Client: The target is an SseB N-terminal domain-containing protein from Comamonadaceae: MSSDILTALESKLQSAQQGQCSAPELFEEMLASQIIVLLDKPIAEDGRWDPTARPLTLNSPNGFAVMALFTMHEKAAPWVQQAPAHVHALFVDFAWIVRGLAPQVGLVINPGDALGLELQPETAQKLAVAARNLPTA

The starting binder is a nanobody: QVQLVESGGGLVQSGDSLRLSCTASGRISQFAILGWYRQAPGKRRELVADILAELTPTYADSVKGRFTISRDNTKDTVYLQMNSLKPEDTAVYYCNAEGLFNNVQYWGKGTQVTVSS

This is the structural model for those sequences.
Amino acid sequence: MSSDILTALESKLQSAQQGQCSAPELFEEMLASQIIVLLDKPIAEDGRWDPTARPLTLNSPNGFAVMALFTMHEKAAPWVQQAPAHVHALFVDFAWIVRGLAPQVGLVINPGDALGLELQPETAQKLAVAARNLPTA
Amino acid sequence: QVQLVESGGGLVQSGDSLRLSCTASGRISQFAILGWYRQAPGKRRELVADILAELTPTYADSVKGRFTISRDNTKDTVYLQMNSLKPEDTAVYYCNAEGLFNNVQYWGKGTQVTVSS
Repeated sequence: MSSDILTALESKLQSAQQGQCSAPELFEEMLASQIIVLLDKPIAEDGRWDPTARPLTLNSPNGFAVMALFTMHEKAAPWVQQAPAHVHALFVDFAWIVRGLAPQVGLVINPGDALGLELQPETAQKLAVAARNLPTA
Repeated sequence: QVQLVESGGGLVQSGDSLRLSCTASGRISQFAILGWYRQAPGKRRELVADILAELTPTYADSVKGRFTISRDNTKDTVYLQMNSLKPEDTAVYYCNAEGLFNNVQYWGKGTQVTVSS
């Protein structure tokens, strides 16, 4: 629908790539954002992540597994075609994702796209600490 | 290429304080993680302290309560305040930075800290 309009997170990613947004500003936006995860089972009837569903996970060339996350459905579409078991898209809070992430797993936002970002497992865990310290909504 | 230059090391007595500085040739706001590592002779390099952007820092258990990491983005400098120094803190201290959009780590050449009893 709005493929030419950047989300707030995508705008921060673009600005950070151009040196116009600092790492603190980008991480604050990420922690306040919802993001798409691709799951291997249908979304639960209540609209939540089925606890038995596993998210799409890729192997980083840097030597660790990464959970794939997407800012928009258009960014996820190529991966649905390549990973046919993971066709169920769910918007979730990024802060919730990092709080639940296994310590050896990193994150990749928009893999293969110009607006991509990879976070090493250690970086993701530090974001999880920050997420736990956020004020209540 | 970013260059990291440490300073502030030296020989001190047990119980003394030192402040290490690491100045970057580029903007430190572009790094996801800034940190300090140390390596004693015959031992592996170990994390002393690091900080993700401007969020809560992480410290090795052996230095908690004695060392403080901080940053000054206007001077592109990261600091390590080391209080209540012990002979076990004797090591070469290295500044480290990790880029936001690449996994390249940048290392300083190190500064020696020697704590006599």

Where does it sit?

Consultant: Mainly against target helices bearing Ala23, Phe27 and Lys126, with CDR3 reaching target Glu118 and Gln120. Numbering is sequential, not by an antibody scheme. Every structure and effect here comes from computational prediction rather than measurement.

Client: In the first round, does L100N improve binding? The binder's Leu100, in CDR3, touches target Ala23, Leu26 and Phe27.

Consultant: No, predicted binding worsens. No reliable pose emerges, but a polar amide probably suits this greasy patch poorly.

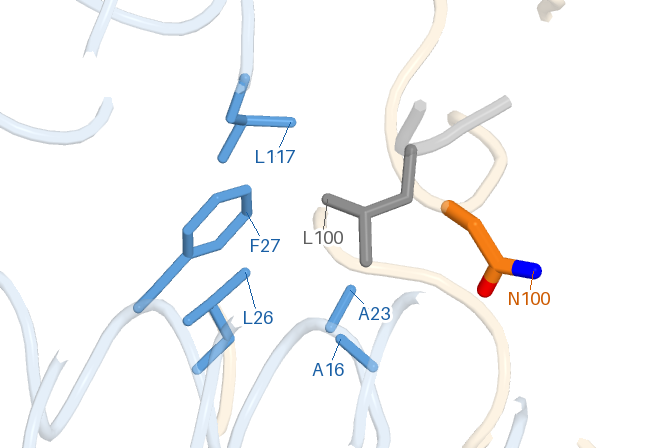
L100N, with the old side chain gray, the new one orange, and target residues including Ala23, Leu26 and Phe27 blue. Throughout, dashed lines are the polar contacts of just the one model drawn; the text goes by what most predictions agree on, which may be fewer bonds.

Client: Asn103 in CDR3 touches target Asn62 and hydrogen-bonds to target Glu118 and Gln120. How would the binder fare with N103G?

Consultant: Likely on par with the starting design, which remains the baseline. Glycine makes no lasting contact, so those hydrogen bonds seem to add little.

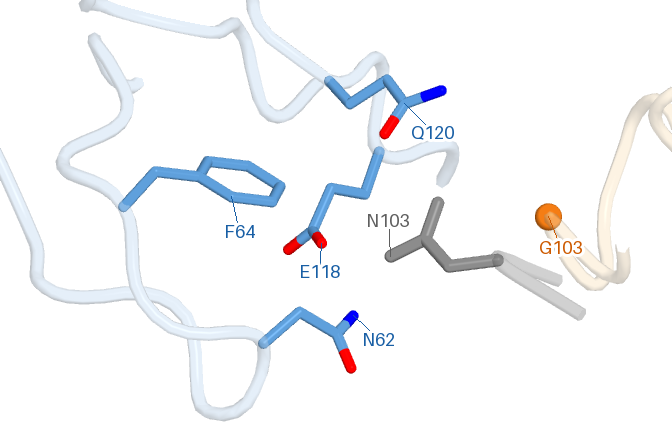
N103G beside target Asn62, Glu118 and Gln120.

Client: Any binding penalty from L52Y? Leu52 in CDR2 lies against target Phe27, Lys126 and Leu127.

Consultant: Yes, a predicted penalty, and the pose becomes uncertain. Tyrosine may be too bulky or polar for this spot between helices.

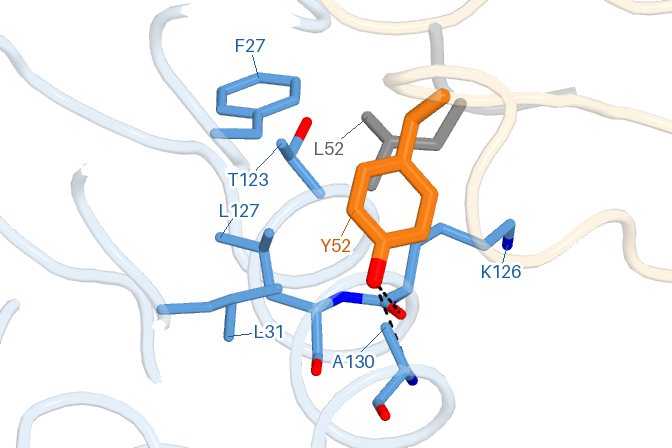
L52Y beside target Phe27, Lys126 and Leu127.

Client: Back at Asn103, next to target Asn62, Glu118 and Gln120, does N103Y improve binding?

Consultant: Yes, in the prediction, and it becomes the baseline. Tyrosine rests against all three and hydrogen-bonds to Glu118, while binder Leu52 gains contact with target Thr123. A broad ring probably covers this surface better than a small amide.

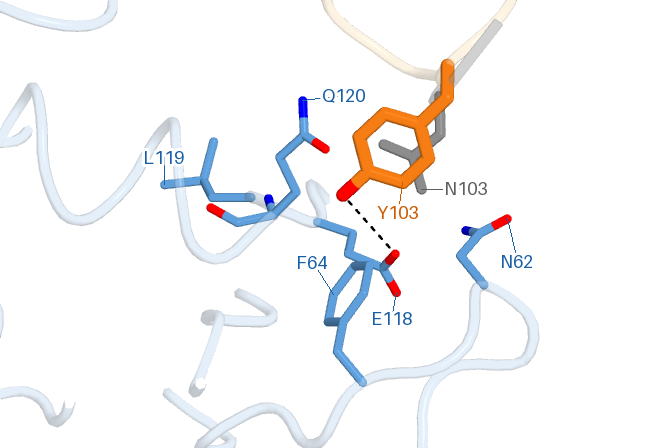
N103Y beside target Asn62, Glu118 and Gln120.

Client: Asp50 in CDR2 forms a salt bridge with target Lys126. Were the binder to carry D50Q, how would it fare?

Consultant: Likely far worse than the baseline, with no dependable placement on the target. Glutamine is polar but neutral, which suggests that the charge matters.

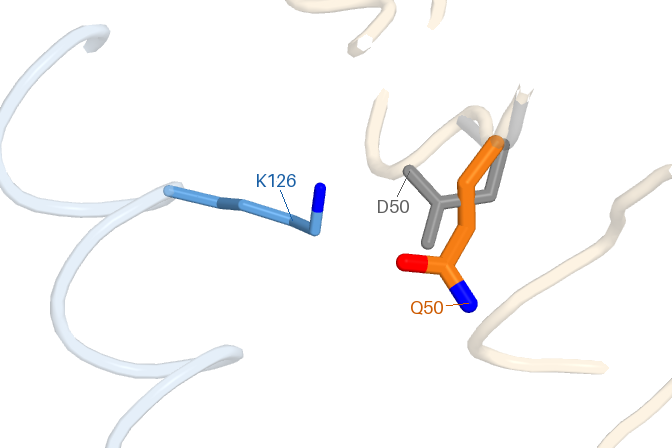
D50Q laid onto the earlier design's pose, beside target Lys126.

Client: Any penalty from Y103F? Binder Tyr103 has that hydrogen bond to target Glu118 and also touches Asn62 and Gln120.

Consultant: None; it's a predicted bonus, and it carries forward. Phenylalanine keeps all three neighbours without the hydrogen bond, though binder Gln30 loses contact with target Gly19. The ring, rather than the hydroxyl, appears to be the useful part.

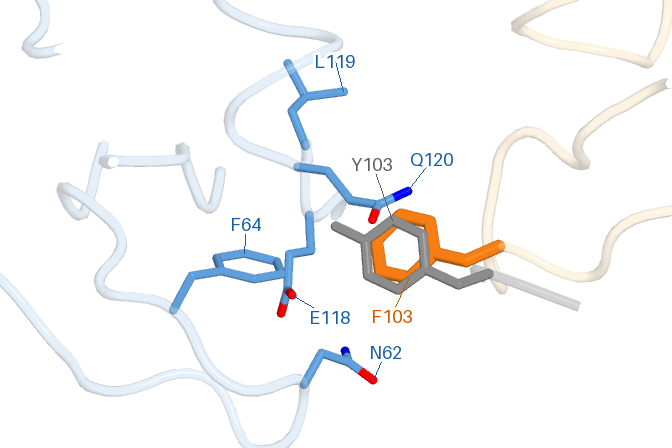
Y103F beside target Asn62, Glu118 and Gln120.

Client: Ser29 in CDR1 shares a backbone-to-backbone hydrogen bond with target Ala23. Does S29D improve binding?

Consultant: Yes, modelled binding improves, and the substitution joins the baseline. Aspartate keeps that bond and adds contact with target Ser22, while binder Arg27 gains a hydrogen bond to the backbone of target Gly19. Negative charge often suits the start of a helix, which may help here.

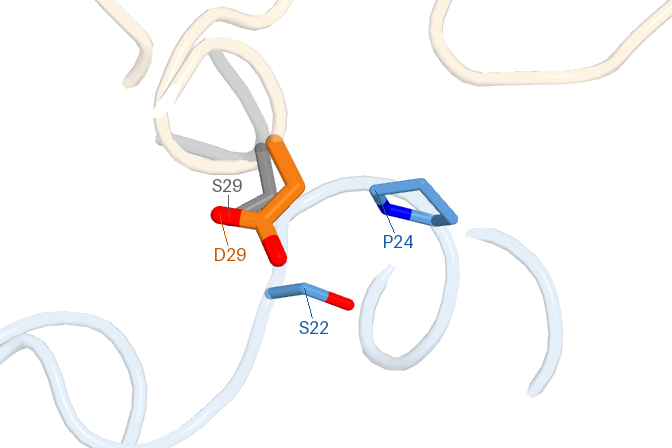
S29D beside target Ser22 and Pro24.

Client: Ala53 in CDR2 sits against target Pro24 and Phe27. How would A53V compare with the baseline?

Consultant: Likely much worse. Valine keeps both contacts and adds target Ala23, but binder Leu52 loses target Thr123 and binder Glu54 loses target Pro24. The extra bulk may wedge the loop away.

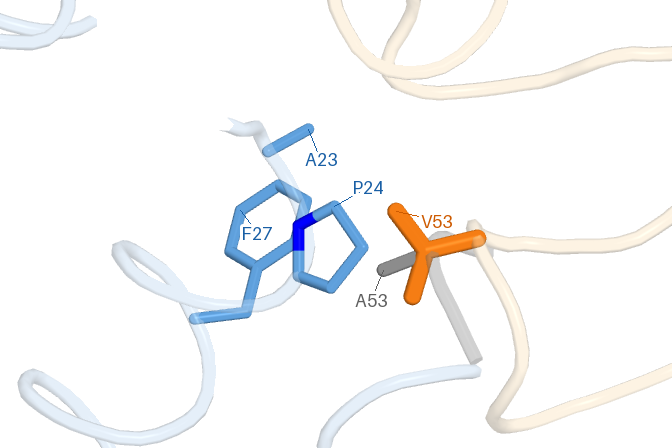
A53V beside target Ala23, Pro24 and Phe27.

Client: Any penalty from A32V? Ala32 in CDR1 also touches target Phe27.

Consultant: Yes, a large one is predicted. Valine still meets Phe27, but binder Leu52 again loses target Thr123. There is probably too little room for a branched side chain beside that ring.

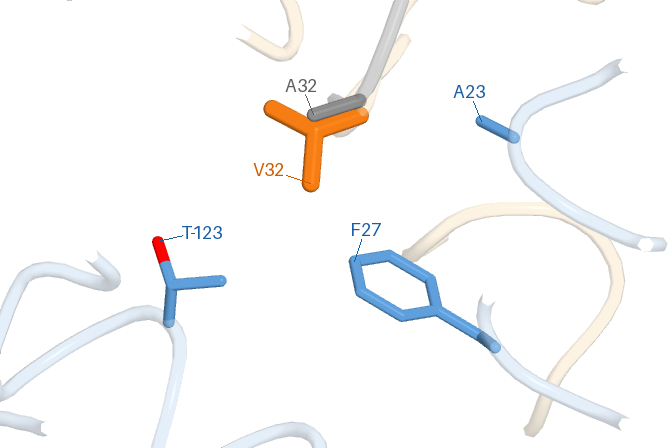
A32V beside target Ala23, Phe27 and Thr123.

Client: This round returns to binder Leu100, against target Ala23, Leu26 and Phe27. Does L100V improve binding?

Consultant: Yes, it is expected to, and valine enters the baseline. It touches only Ala23, so the contacts don't explain the gain. Taken with the asparagine result, it suggests a preference for something compact and nonpolar.

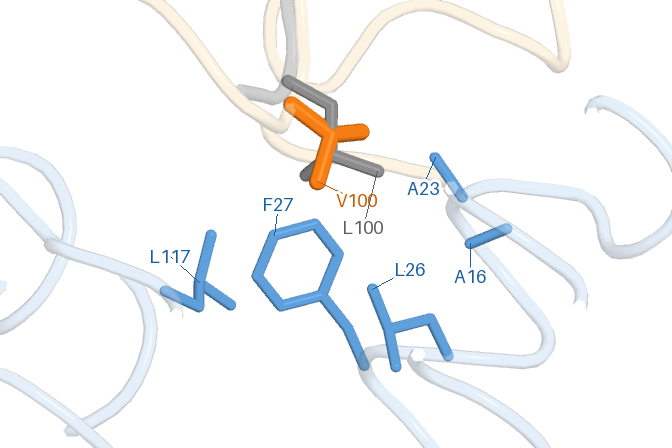
L100V beside target Ala23, Leu26 and Phe27.

Client: Leu55 in CDR2 now leans on target Leu31 and Ala130. Were the binder to carry L55T, how would it do?

Consultant: Likely worse than the baseline. Threonine keeps Ala130 but loses Leu31, probably because it is too short to span this hydrophobic pair.

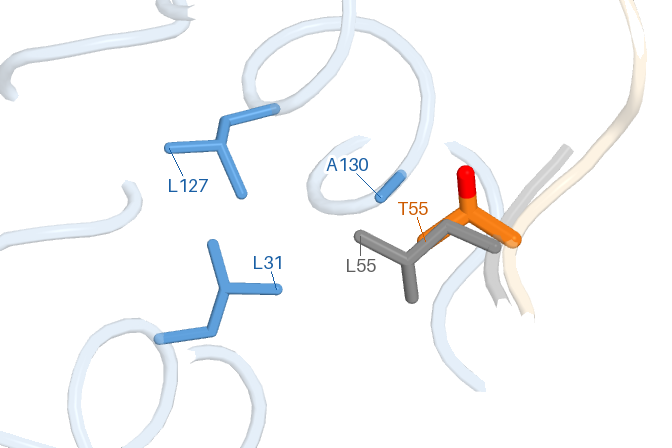
L55T beside target Leu31, Leu127 and Ala130.

Client: Any penalty from I33E? Ile33 in CDR1 lies along target Lys126.

Consultant: Yes, a computed penalty. Glutamate makes a salt bridge with Lys126 and a hydrogen bond to target Thr123. However, binder Thr58 loses its hydrogen bond to that lysine, and binder Thr56 loses contact with target Val129. The new bonds may not repay those losses and the cost of taking a charge out of water.

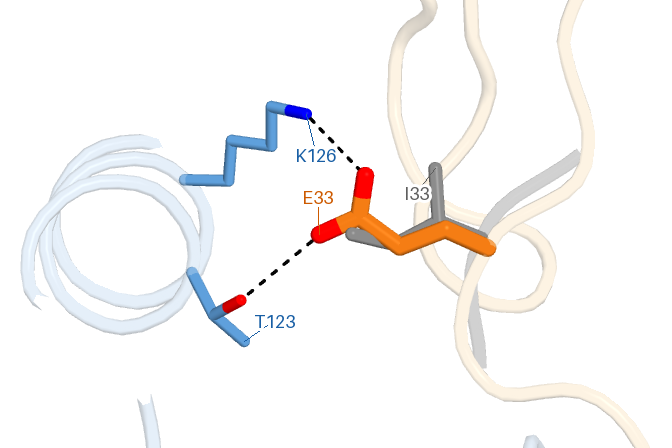
I33E beside target Thr123 and Lys126.

Client: Binder Asp50 pairs with target Lys126 but now also sits near the like charge of target Glu122. Does D50W improve binding?

Consultant: No, predicted binding is far worse. Tryptophan lies against target Lys126 and Val129. Binder Ile33 and Glu98 gain contact with target Thr123, while binder Leu52, Thr56 and Thr58 lose their links to target Thr123, Val129 and Lys126, respectively. Added packing apparently cannot replace the salt bridge.

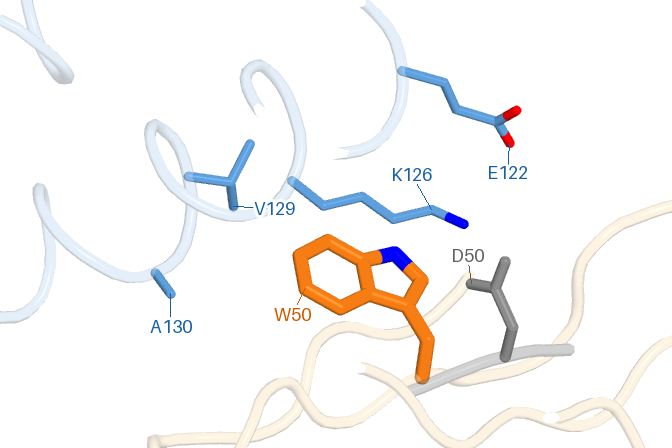
D50W beside target Glu122, Lys126 and Val129.

Client: Binder Phe103 now covers target Asn62, Phe64, Glu118 and Gln120. How would F103G fare?

Consultant: Likely worse than the baseline. Glycine holds no consistent contact. It roughly matches asparagine here yet falls short of phenylalanine, which supports the idea that the ring supplies useful packing.

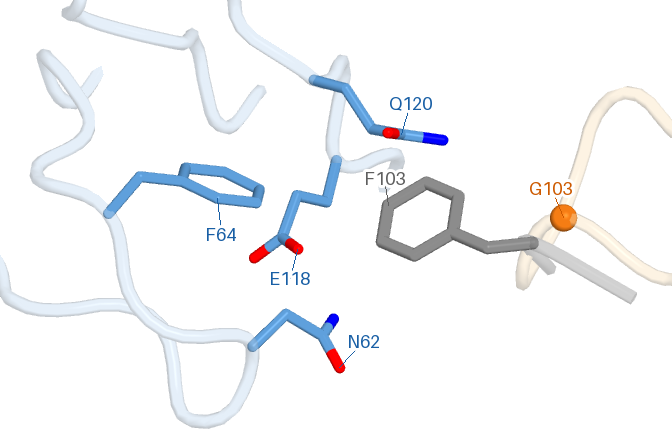
F103G beside target Asn62, Phe64, Glu118 and Gln120.

Client: Any penalty from D50R, replacing the binder aspartate that pairs with target Lys126 near Glu122?

Consultant: Yes, a heavy one is predicted, with no trustworthy pose. Arginine could in principle pair with Glu122, but losing the salt bridge and putting a positive charge beside Lys126 probably count for more.

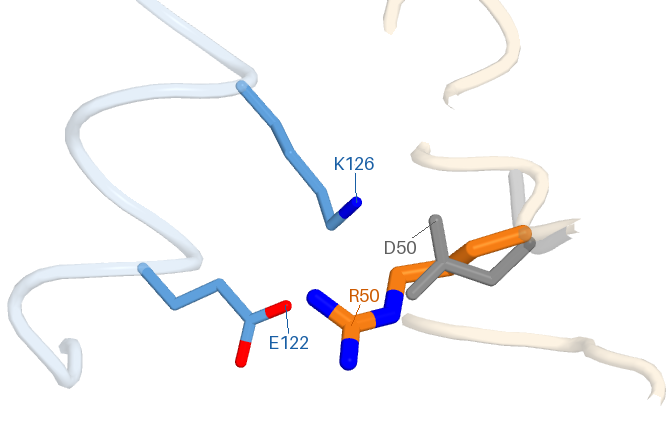
D50R laid onto the earlier design's pose, beside target Glu122 and Lys126.

Client: Does L55G improve binding? Binder Leu55 still touches target Leu31 and Ala130.

Consultant: No, expected binding is much worse, and the binder cannot be placed with confidence. Glycine removes the side chain and may loosen the loop, which would explain why it costs more than threonine.

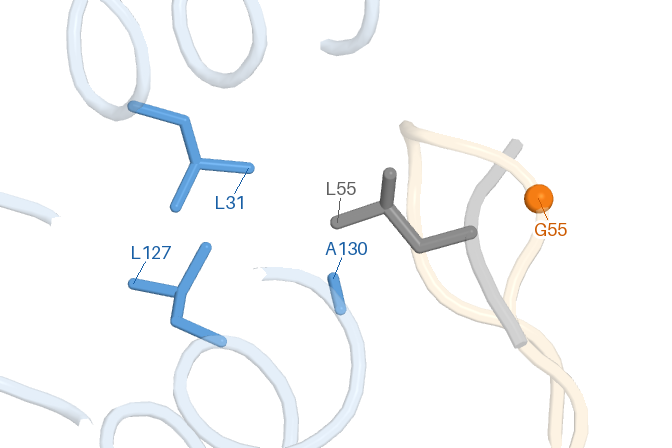
L55G laid onto the earlier design's pose, beside target Leu31, Leu127 and Ala130.

Client: Which design comes out best overall?

Consultant: The one carrying S29D, L100V and N103F, the last reached by way of tyrosine. It is predicted to bind far better than the start, with a confidently modelled interface: QVQLVESGGGLVQSGDSLRLSCTASGRIDQFAILGWYRQAPGKRRELVADILAELTPTYADSVKGRFTISRDNTKDTVYLQMNSLKPEDTAVYYCNAEGVFNFVQYWGKGTQVTVSS

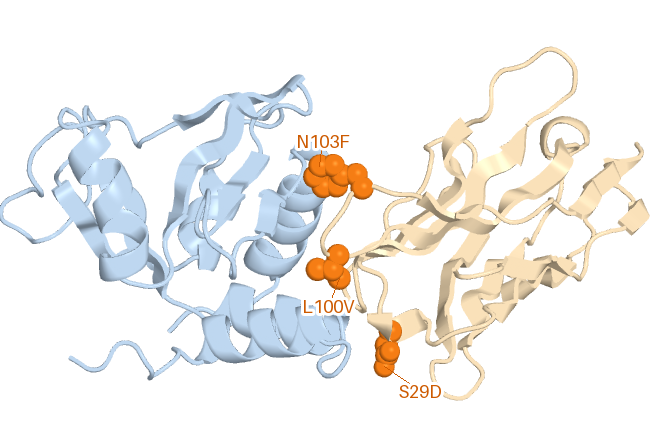
The whole final complex, with the target pale blue, the binder pale orange, and side chains that differ from the start as orange spheres.

Client: So what does this target want from a binder?

Consultant: The predictions favor aspartate at binder position 50, paired with target Lys126. Around it, they favor leucines at binder positions 52 and 55 against the target's helices, and small alanines at 32 and 53 beside target Phe27. Elsewhere on the binder, they prefer aspartate at 29 near target Ser22, a compact nonpolar valine at 100 by target Ala23, and an aromatic ring at 103 over target Glu118 and Gln120, with phenylalanine ahead of tyrosine.

They disfavor removing or reversing the binder's charge at 50, enlarging 32, 52 or 53, shortening 55, stripping the ring from 103, and placing asparagine at 100 or glutamate at 33. An extra contact is no guarantee of better predicted binding, especially when neighbouring residues lose theirs.